# Mutations in a nanobody against flagellar protein FliT

The target was flagellar protein FliT from Burkholderiaceae.

Target sequence: MNLKAEYFARYEALAAVSGRMLSAARGADWSALPELQDEFLRLVHGLKEADPGVALDESDLGRKLGLIRRILADDAAIRDLASPEVARLSALFEARRSTKVLTDLYRARG

Starting nanobody, numbered sequentially rather than by an antibody scheme: DVQLQASGGGSVQAGGSLRLSCVASQNILSFFVLGWYRQVPGSQRERVALIHDNKTYYAGSVEGRFTISRDNAKNSIYLQMNNLKPEDSAVYYCRATTFEPYWGQGTQVTVSS

Structure prediction before any mutation:
């Protein structure tokens, strides 16, 4: 079994679900978001169980970061769609919104 | 940290009404979707009602009897439950959806025949 391939398959799945959440928000299909969010969280929990000791070279780390950046971009886009006036005001005052899930994905950077 | 405080449960006879409240510790405009779920022992939580902005969505079993609403100034959502039936008996949970779900602690609703 290729542990590195399974590791990245999980990150690709996270990015795919994130993209589906953004697509739902763009189509104003807000009722779809809770189930998609549940799927996203299950995938995050699976990553915590998929041995974080998997050896990653420099190219692998770049790939991982690219996928995480895609997820963060999707989160920001959904937030803007969910409340355009709050998003506009937040940009004016440089206010930030964060979730524990996304912060946990970035813990190694800190 | 986001906290949700649910209240308003109680016991009522069939045909009666209850109004549930859920107060958030932060601005509810920052969430993608807000809603109410319910759970009876031995079953999974089931969706009851969702609200985004002024759009509402209901489970078929409660449509026409329940109304979800929000008060942005009070950081609150509500569930007005009318014409209650014994099958509506459950613990009711509020939920705020972002990339991370936030759940209230639940409030018991008991409807006797």
């Amino acid at each position: 079994m290729n542990l590195k391939a399974e590791y990245f398959a999980r990150y690709e799945a996270l990015a795919a679900v994130s993209g589906r959440m953004l697509s739902a928000a763009r189509g104003a299909d807000w009722s779809a978001l809770p189930e998609l969010q549940d799927e996203f969280l299950r995938l995050v929990h699976g990553l915590k169980e998929a041995d974080p000791g998997v050896a990653l070279d420099e190219s692998d780390l770049g790939r991982k970061l690219g996928l995480i950046r895609r997820i963060l971009a999707d989160d920001a886009a959904i937030r803007d769609l969910a409340s355009p006036e709050v998003a506009r005001l937040s940009a004016l005052f440089e206010a930030r919104r964060s979730t524990k899930v996304l912060t946990d994905l970035y813990r190694a950077r800190g | 940290d986001v906290q949700l405080q649910a209240s308003g449960g109680g016991s009522v006879q069939a045909g009666g009404s209850l109004r549930l409240s859920c107060v958030a510790s932060q601005n509810i405009l920052s969430f993608f979707v807000l809603g109410w779920y319910r759970q009876v022992p031995g079953s999974q939580r089931e969706r009851v009602a969702l609200i985004h902005d002024n759009k509402t969505y209901y489970a078929g079993s409660v449509e026409g009897r329940f109304t979800i609403s929000r008060d942005n100034a009070k950081n609150s959502i509500y569930l007005q439950m009318n014409n209650l039936k014994p099958e509506d008996s459950a613990v009711y949970y509020c939920r705020a959806t972002t990339f991370e779900p936030y759940w209230g602690q639940g409030t018991q609703v008991t409807v006797s025949s």

All structures and outcomes here were computed rather than measured, and real binding may differ.

Step 1. F31L/L50T changed the binder's F31 in CDR1, which grazed target A82, and L50 in CDR2, which rested against target S31 and P34. Taken together, the mutations appeared to disfavor predicted binding strongly, and the starting design remained the current lead. The variant could not be placed reliably on the target. A shorter, more polar threonine may have covered target P34 poorly, but neither mutation was tested alone.

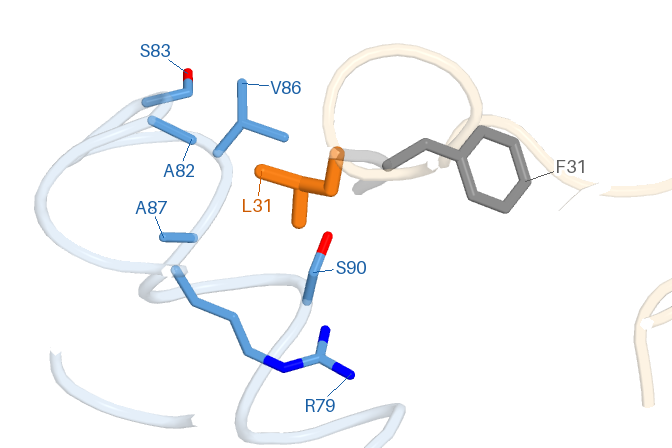
F31L near target A82, S83 and V86, with the old side chain in gray, the new one in orange and target residues in blue. Here and below, any dashes link polar atoms that lie close in one sampled model; the text goes by what most predictions agree on, which may be fewer bonds.

Step 2. T97I replaced a CDR3 threonine that lay against target L33 and Q37. With this mutation, the complex was predicted to form about as readily as before, and the current lead was unchanged. Isoleucine kept those contacts and added target P34, while the backbone hydrogen bonding to target Q37 shifted from binder F99 to T98 and E100. The extra nonpolar contact brought no evident advantage in this background.

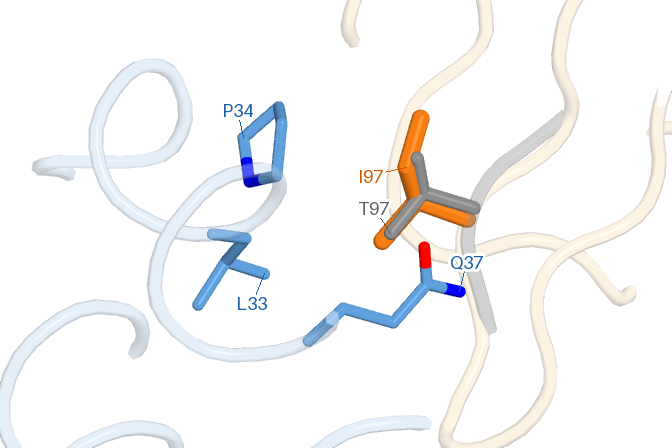
T97I beside target L33, P34 and Q37.

Step 3. F32P/Y57P altered the binder's F32 in CDR1, which sat among target M21, W30, L33, I78 and R79, and Y57 in CDR2, which touched target S31. In this binder, the pair sharply reduced predicted binding and was dropped. No dependable binding mode emerged. The prolines removed aromatic surface and restricted the backbone, so lost packing, distorted loops or both could have been responsible.

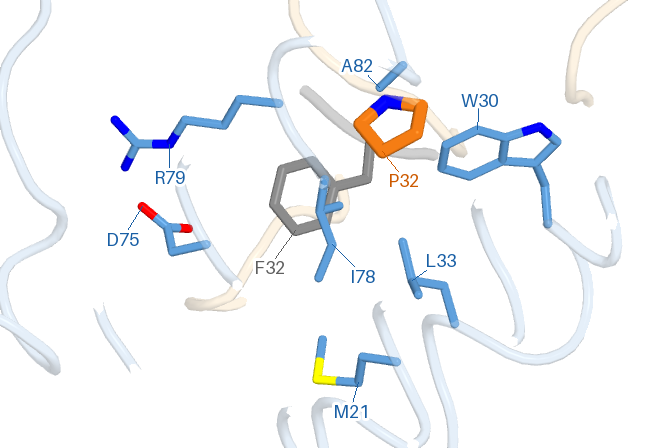
F32P among target M21, W30, L33, I78 and R79.

Step 4. P101Y exchanged a CDR3 proline that contacted target Q37 and L41. Once it was made, predicted recognition of the target deteriorated, so the proline stayed. The variant's position on the target was uncertain. The proline ring may have helped hold CDR3 in shape against the target helix, a role that the larger, more flexible tyrosine would fill poorly.

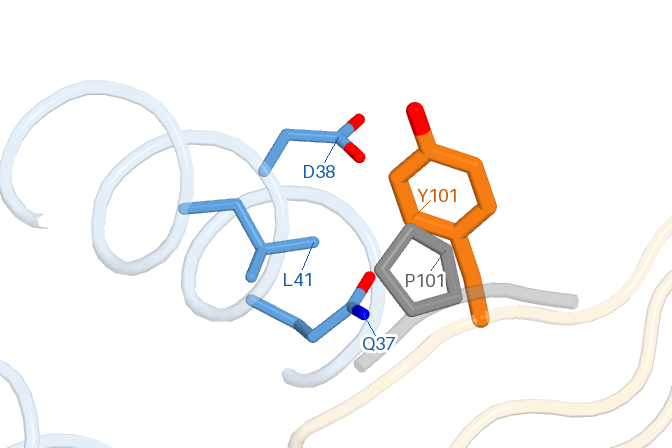
P101Y next to target Q37, D38 and L41.

Step 5. K55G removed a CDR2 side chain that only brushed target A28. The variant's predicted affinity decreased greatly, and it was set aside. No convincing complex was obtained, and so marginal a contact did not explain the loss. Glycine may have loosened the loop that presented binder H52 to target W30 and A82.

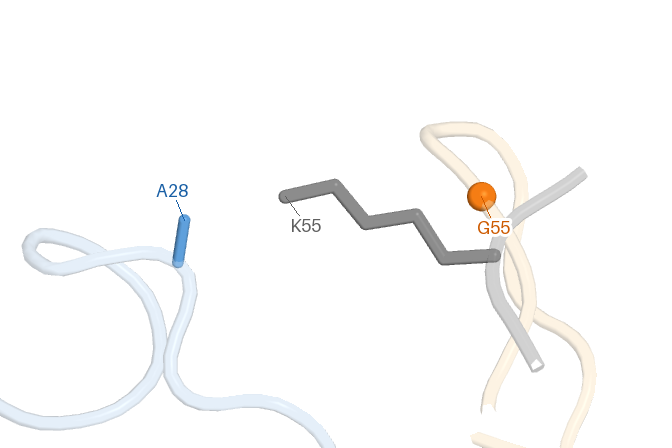
K55G near target A28.

Step 6. F32W/F99L changed two binder phenylalanines. F32 touched target M21, W30, L33, I78 and R79, while F99 in CDR3 touched target S18, M21, F40, I71, D75, I78 and L102 and made a backbone hydrogen bond to Q37. The computed verdict was stabilizing for binding, and the variant became the current lead. Binder W32 settled against target M21, L33 and I78, and binder L99 met target F40, D75 and V101 while keeping the backbone bond. Binder V33 and T97 lost touch with target L33, and binder E100 lost its hydrogen bond to the target K100 backbone. A larger ring at 32 and a smaller side chain at 99 may have shared this largely hydrophobic surface better, although neither mutation could be credited separately.

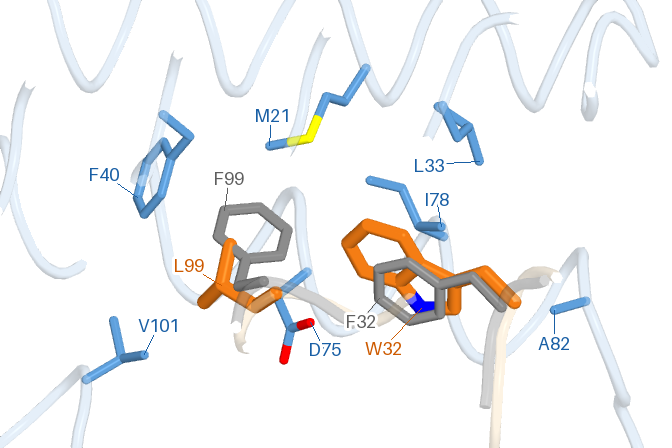
F32W/F99L with target M21, L33, F40, D75, I78 and V101.

Step 7. T97I was made in the new lead, where the threonine touched target P34 and Q37. Taken on its own, it appeared to favor predicted binding, and the current lead now carried F32W/T97I/F99L. Isoleucine added contact with target L33. The backbone hydrogen bond to target Q37 passed from binder L99 to E100, while binder L99 left target V101 and binder P101 left target Q37. Since the same mutation had been neutral in step 2, its value seemed to depend on its neighbors, perhaps because it restored the packing against target L33 that position 97 had lost in step 6.

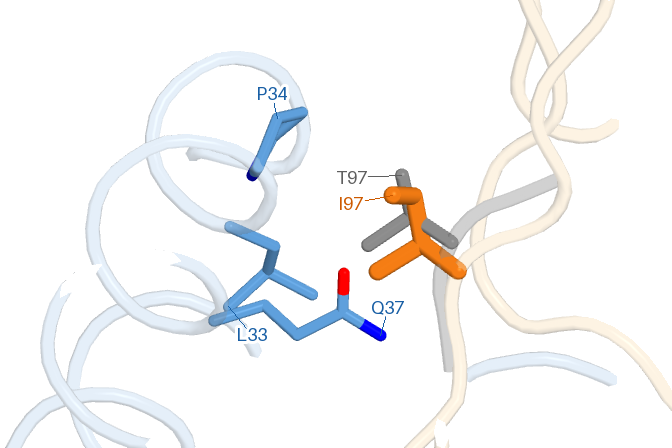
T97I against target L33, P34 and Q37.

Step 8. L99Y put an aromatic ring in place of the CDR3 leucine that lay against target F40 and D75. After this mutation, the complex was expected to form less readily, and leucine was retained. The tyrosine hydrogen-bonded to target S18 and contacted M21, F40, I71 and D75, and binder W32 picked up target R79. These added contacts did not account for the decline. Possibly the ring was too bulky alongside binder W32, or partly burying its hydroxyl cost more than the hydrogen bond returned.

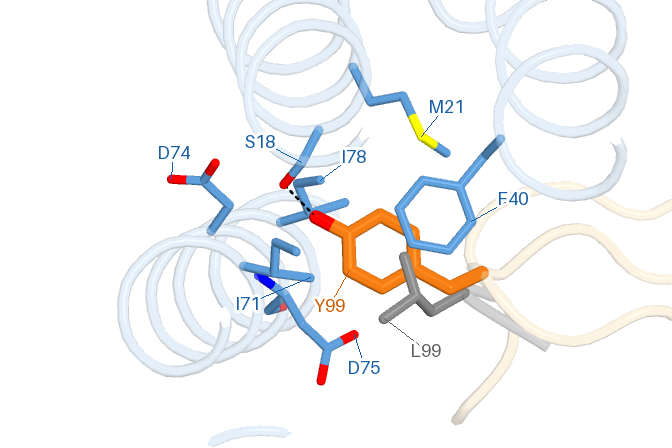
L99Y among target S18, M21, F40, I71 and D75.

Step 9. W32L/L99F replaced binder W32, then nestled against target M21, L33, D75, I78 and A82, and binder L99, against target F40 and D75. In this binder, the combination greatly reduced modelled binding and was not kept. The variant had no well-defined placement. It differed from the step 2 variant only in having leucine instead of phenylalanine at 32, which suggested that this position needed a broad aromatic side chain and that a ring at 99 was no substitute.

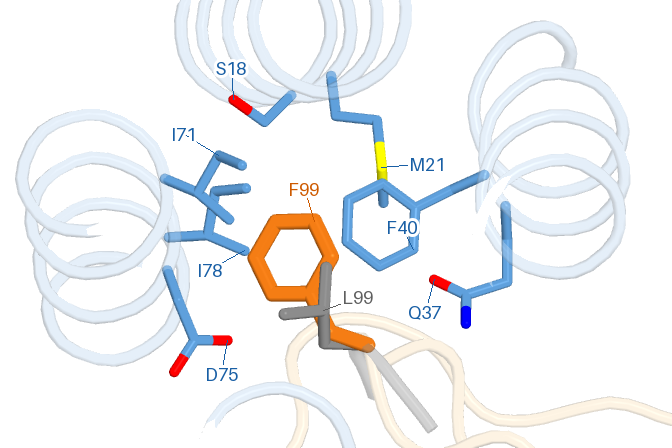
L99F with target S18, M21, F40, I71, D75 and I78.

Step 10. V33I enlarged a CDR1 valine that sat against target W30 and L33. With it in place, predicted recognition deteriorated severely, and the current lead kept its valine. Isoleucine touched the same target residues, while binder W32 gained target R79 and binder I97 lost its packing against target Q37. The site may have had no room for another carbon, so that a conservative mutation displaced its neighbors, though these modest shifts hardly explained the size of the loss.

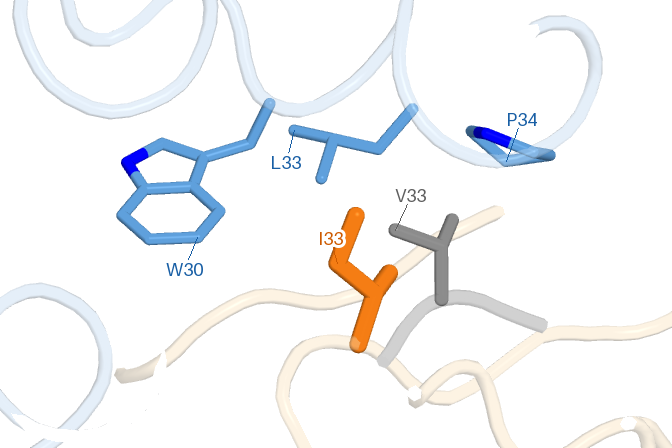
V33I beside target W30, L33 and P34.

Step 11. L29E introduced a negative charge at a CDR1 position whose backbone hydrogen-bonded to target S83. The variant's predicted affinity was roughly maintained, and the current lead stood. Glutamate lay against target V86, and the backbone bond was gone. The position probably sat at the rim of the interface, where a carboxylate could remain in water.

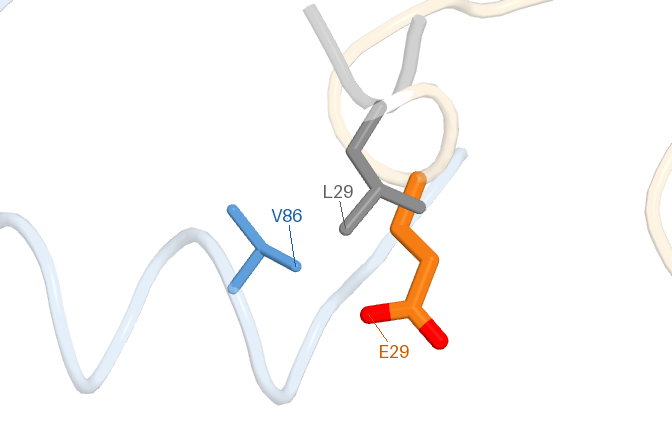
L29E next to target V86.

Step 12. I97S/L99G changed binder I97, which touched target L33, P34 and Q37, and binder L99, which touched target F40 and D75. The prediction was strongly destabilizing for binding, and the pair was discarded. No trustworthy complex was found. Serine and glycine probably left CDR3 with too little nonpolar surface, and glycine may also have made the loop more mobile, but their effects could not be separated.

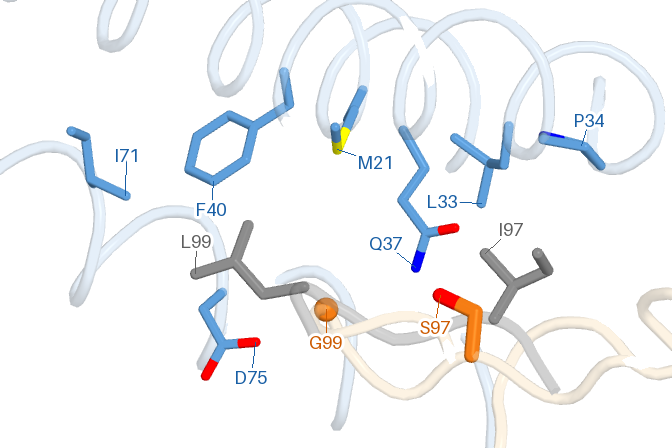
I97S/L99G laid onto the earlier design's pose, with target L33, P34, Q37, F40 and D75.

Step 13. F31W enlarged a CDR1 residue that had no consistent contact with the target. By itself, the mutation appeared to disfavor computed binding, so phenylalanine stayed. The tryptophan only skimmed target A82. Binder L99 gained target I71, but binder W32 lost target A82 and binder E100 lost its backbone hydrogen bond to target Q37. The larger ring may have disturbed the seating of the loops while contributing little of its own.

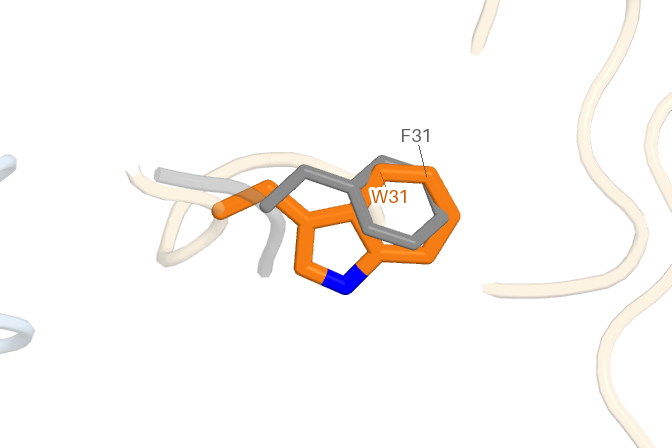
F31W, with no target residue close enough to be drawn.

Step 14. L29H/W32Y altered binder L29, whose backbone bonded to target S83, and binder W32, which contacted target M21, L33, D75, I78 and A82. With both mutations, the complex was predicted to form less readily, and neither was carried forward. Histidine touched target V86, and binder L99 gained target I71. Tyrosine lay against target L33, D75, I78 and R79 and hydrogen-bonded to D75, but did not reach M21 or A82. Because position 29 had tolerated glutamate, trading tryptophan's hydrophobic coverage for a polar bond seemed the likelier cause, though histidine could not be excluded.

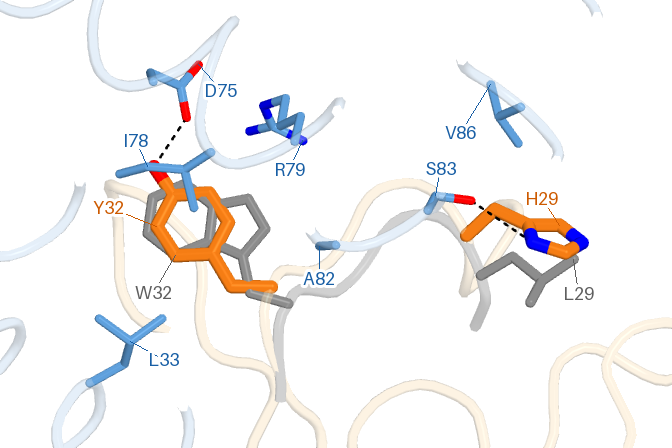
L29H/W32Y with target L33, D75, I78, R79, S83 and V86.

Step 15. R95T replaced a CDR3 arginine that lay on target P34, hydrogen-bonded to its backbone and to target Q37, and formed a salt bridge with target D38. In this binder, it reduced predicted binding drastically, and arginine was retained. The variant found no reliable position on the target. Threonine, short and uncharged, presumably could neither span that polar network nor balance the charge of target D38.

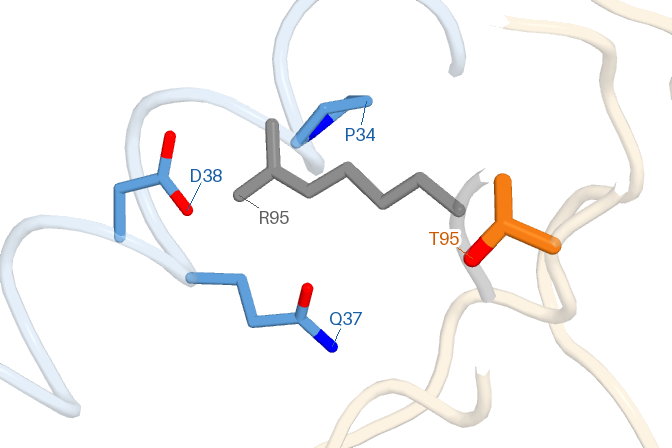
R95T facing target P34, Q37 and D38.

Step 16. Y57N/I97S changed binder Y57, which rested on target S31, and binder I97, which contacted target L33, P34 and Q37. When both were made, modelled recognition deteriorated markedly, and the current lead was unchanged. Asparagine still touched target S31, and serine hydrogen-bonded to target Q37 in place of the isoleucine's packing. Binder R47 and R95 lost their hydrogen bonds to the backbones of target S31 and P34, respectively. Binder L99 lost target D75, while binder W32 gained target R79. The smaller polar residues may together have loosened the fit along this helix.

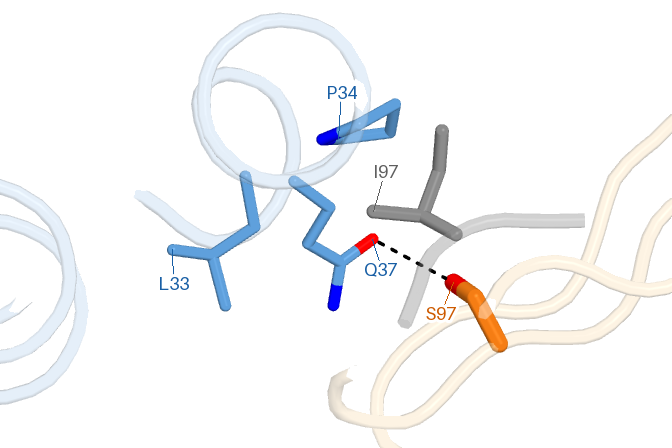
I97S beside target L33, P34 and Q37.

Step 17. F31Y/Y57H exchanged binder F31, which made no lasting target contact, and binder Y57, which touched target S31. The variant's computed affinity decreased steeply, and it was not adopted. No binding mode could be assigned with confidence, and the sparse original contacts did not explain why. Either ring may have supported the shape of its own loop.

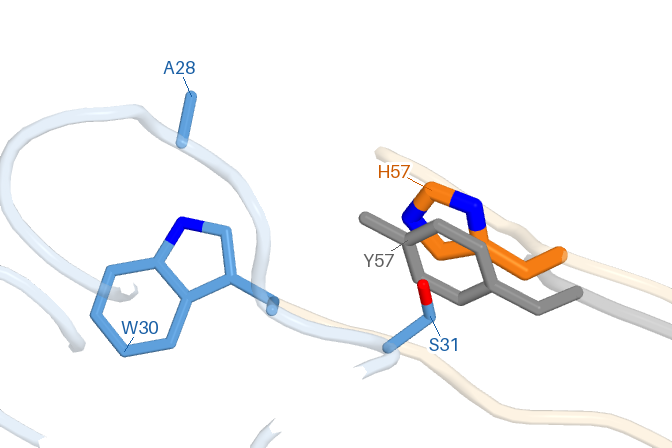
Y57H near target A28, W30 and S31.

The best design overall was the lead from step 7, carrying F32W/T97I/F99L. Its predicted binding was far better than that of the starting nanobody, though the modelled interface was only moderately certain.

Final sequence: DVQLQASGGGSVQAGGSLRLSCVASQNILSFWVLGWYRQVPGSQRERVALIHDNKTYYAGSVEGRFTISRDNAKNSIYLQMNNLKPEDSAVYYCRAITLEPYWGQGTQVTVSS

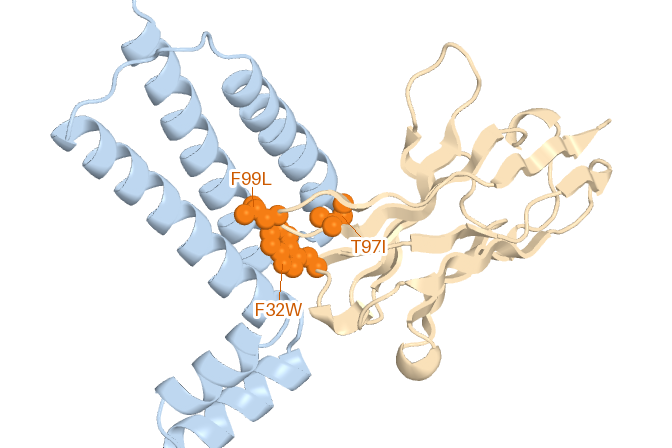
The final complex, with the target in pale blue, the binder in pale orange and the side chains of F32W/T97I/F99L as orange spheres.

The predictions favored a closely fitted hydrophobic center. This meant tryptophan at binder position 32, against target M21, L33, I78 and A82, paired with leucine at binder position 99, against target F40 and D75. With that pair present, isoleucine was preferred to threonine at binder position 97, over target L33, P34 and Q37. Binder position 33 favored the compact valine against target W30 and L33.

Beside that center, the predictions favored the long, positive binder R95 for target P34, Q37 and D38. The best design also bonded to target Q37 through the backbone of binder T98 and E100. It engaged target W30 and S31 through binder L50, H52, Y57 and framework R47, none of which was tested alone. Only binder position 29 accepted a new charge, in the single such attempt, and it gained nothing.

The predictions argued against extra bulk at binder positions 31 and 33, tyrosine at 99 or 101, glycine at 55 and threonine at 95. They also disfavored every pair that put a smaller residue at binder position 32, placed serine at 97, or replaced L50 or Y57. Added contacts or hydrogen bonds were no guarantee of better predicted binding, and the fit among neighboring side chains appeared to matter more.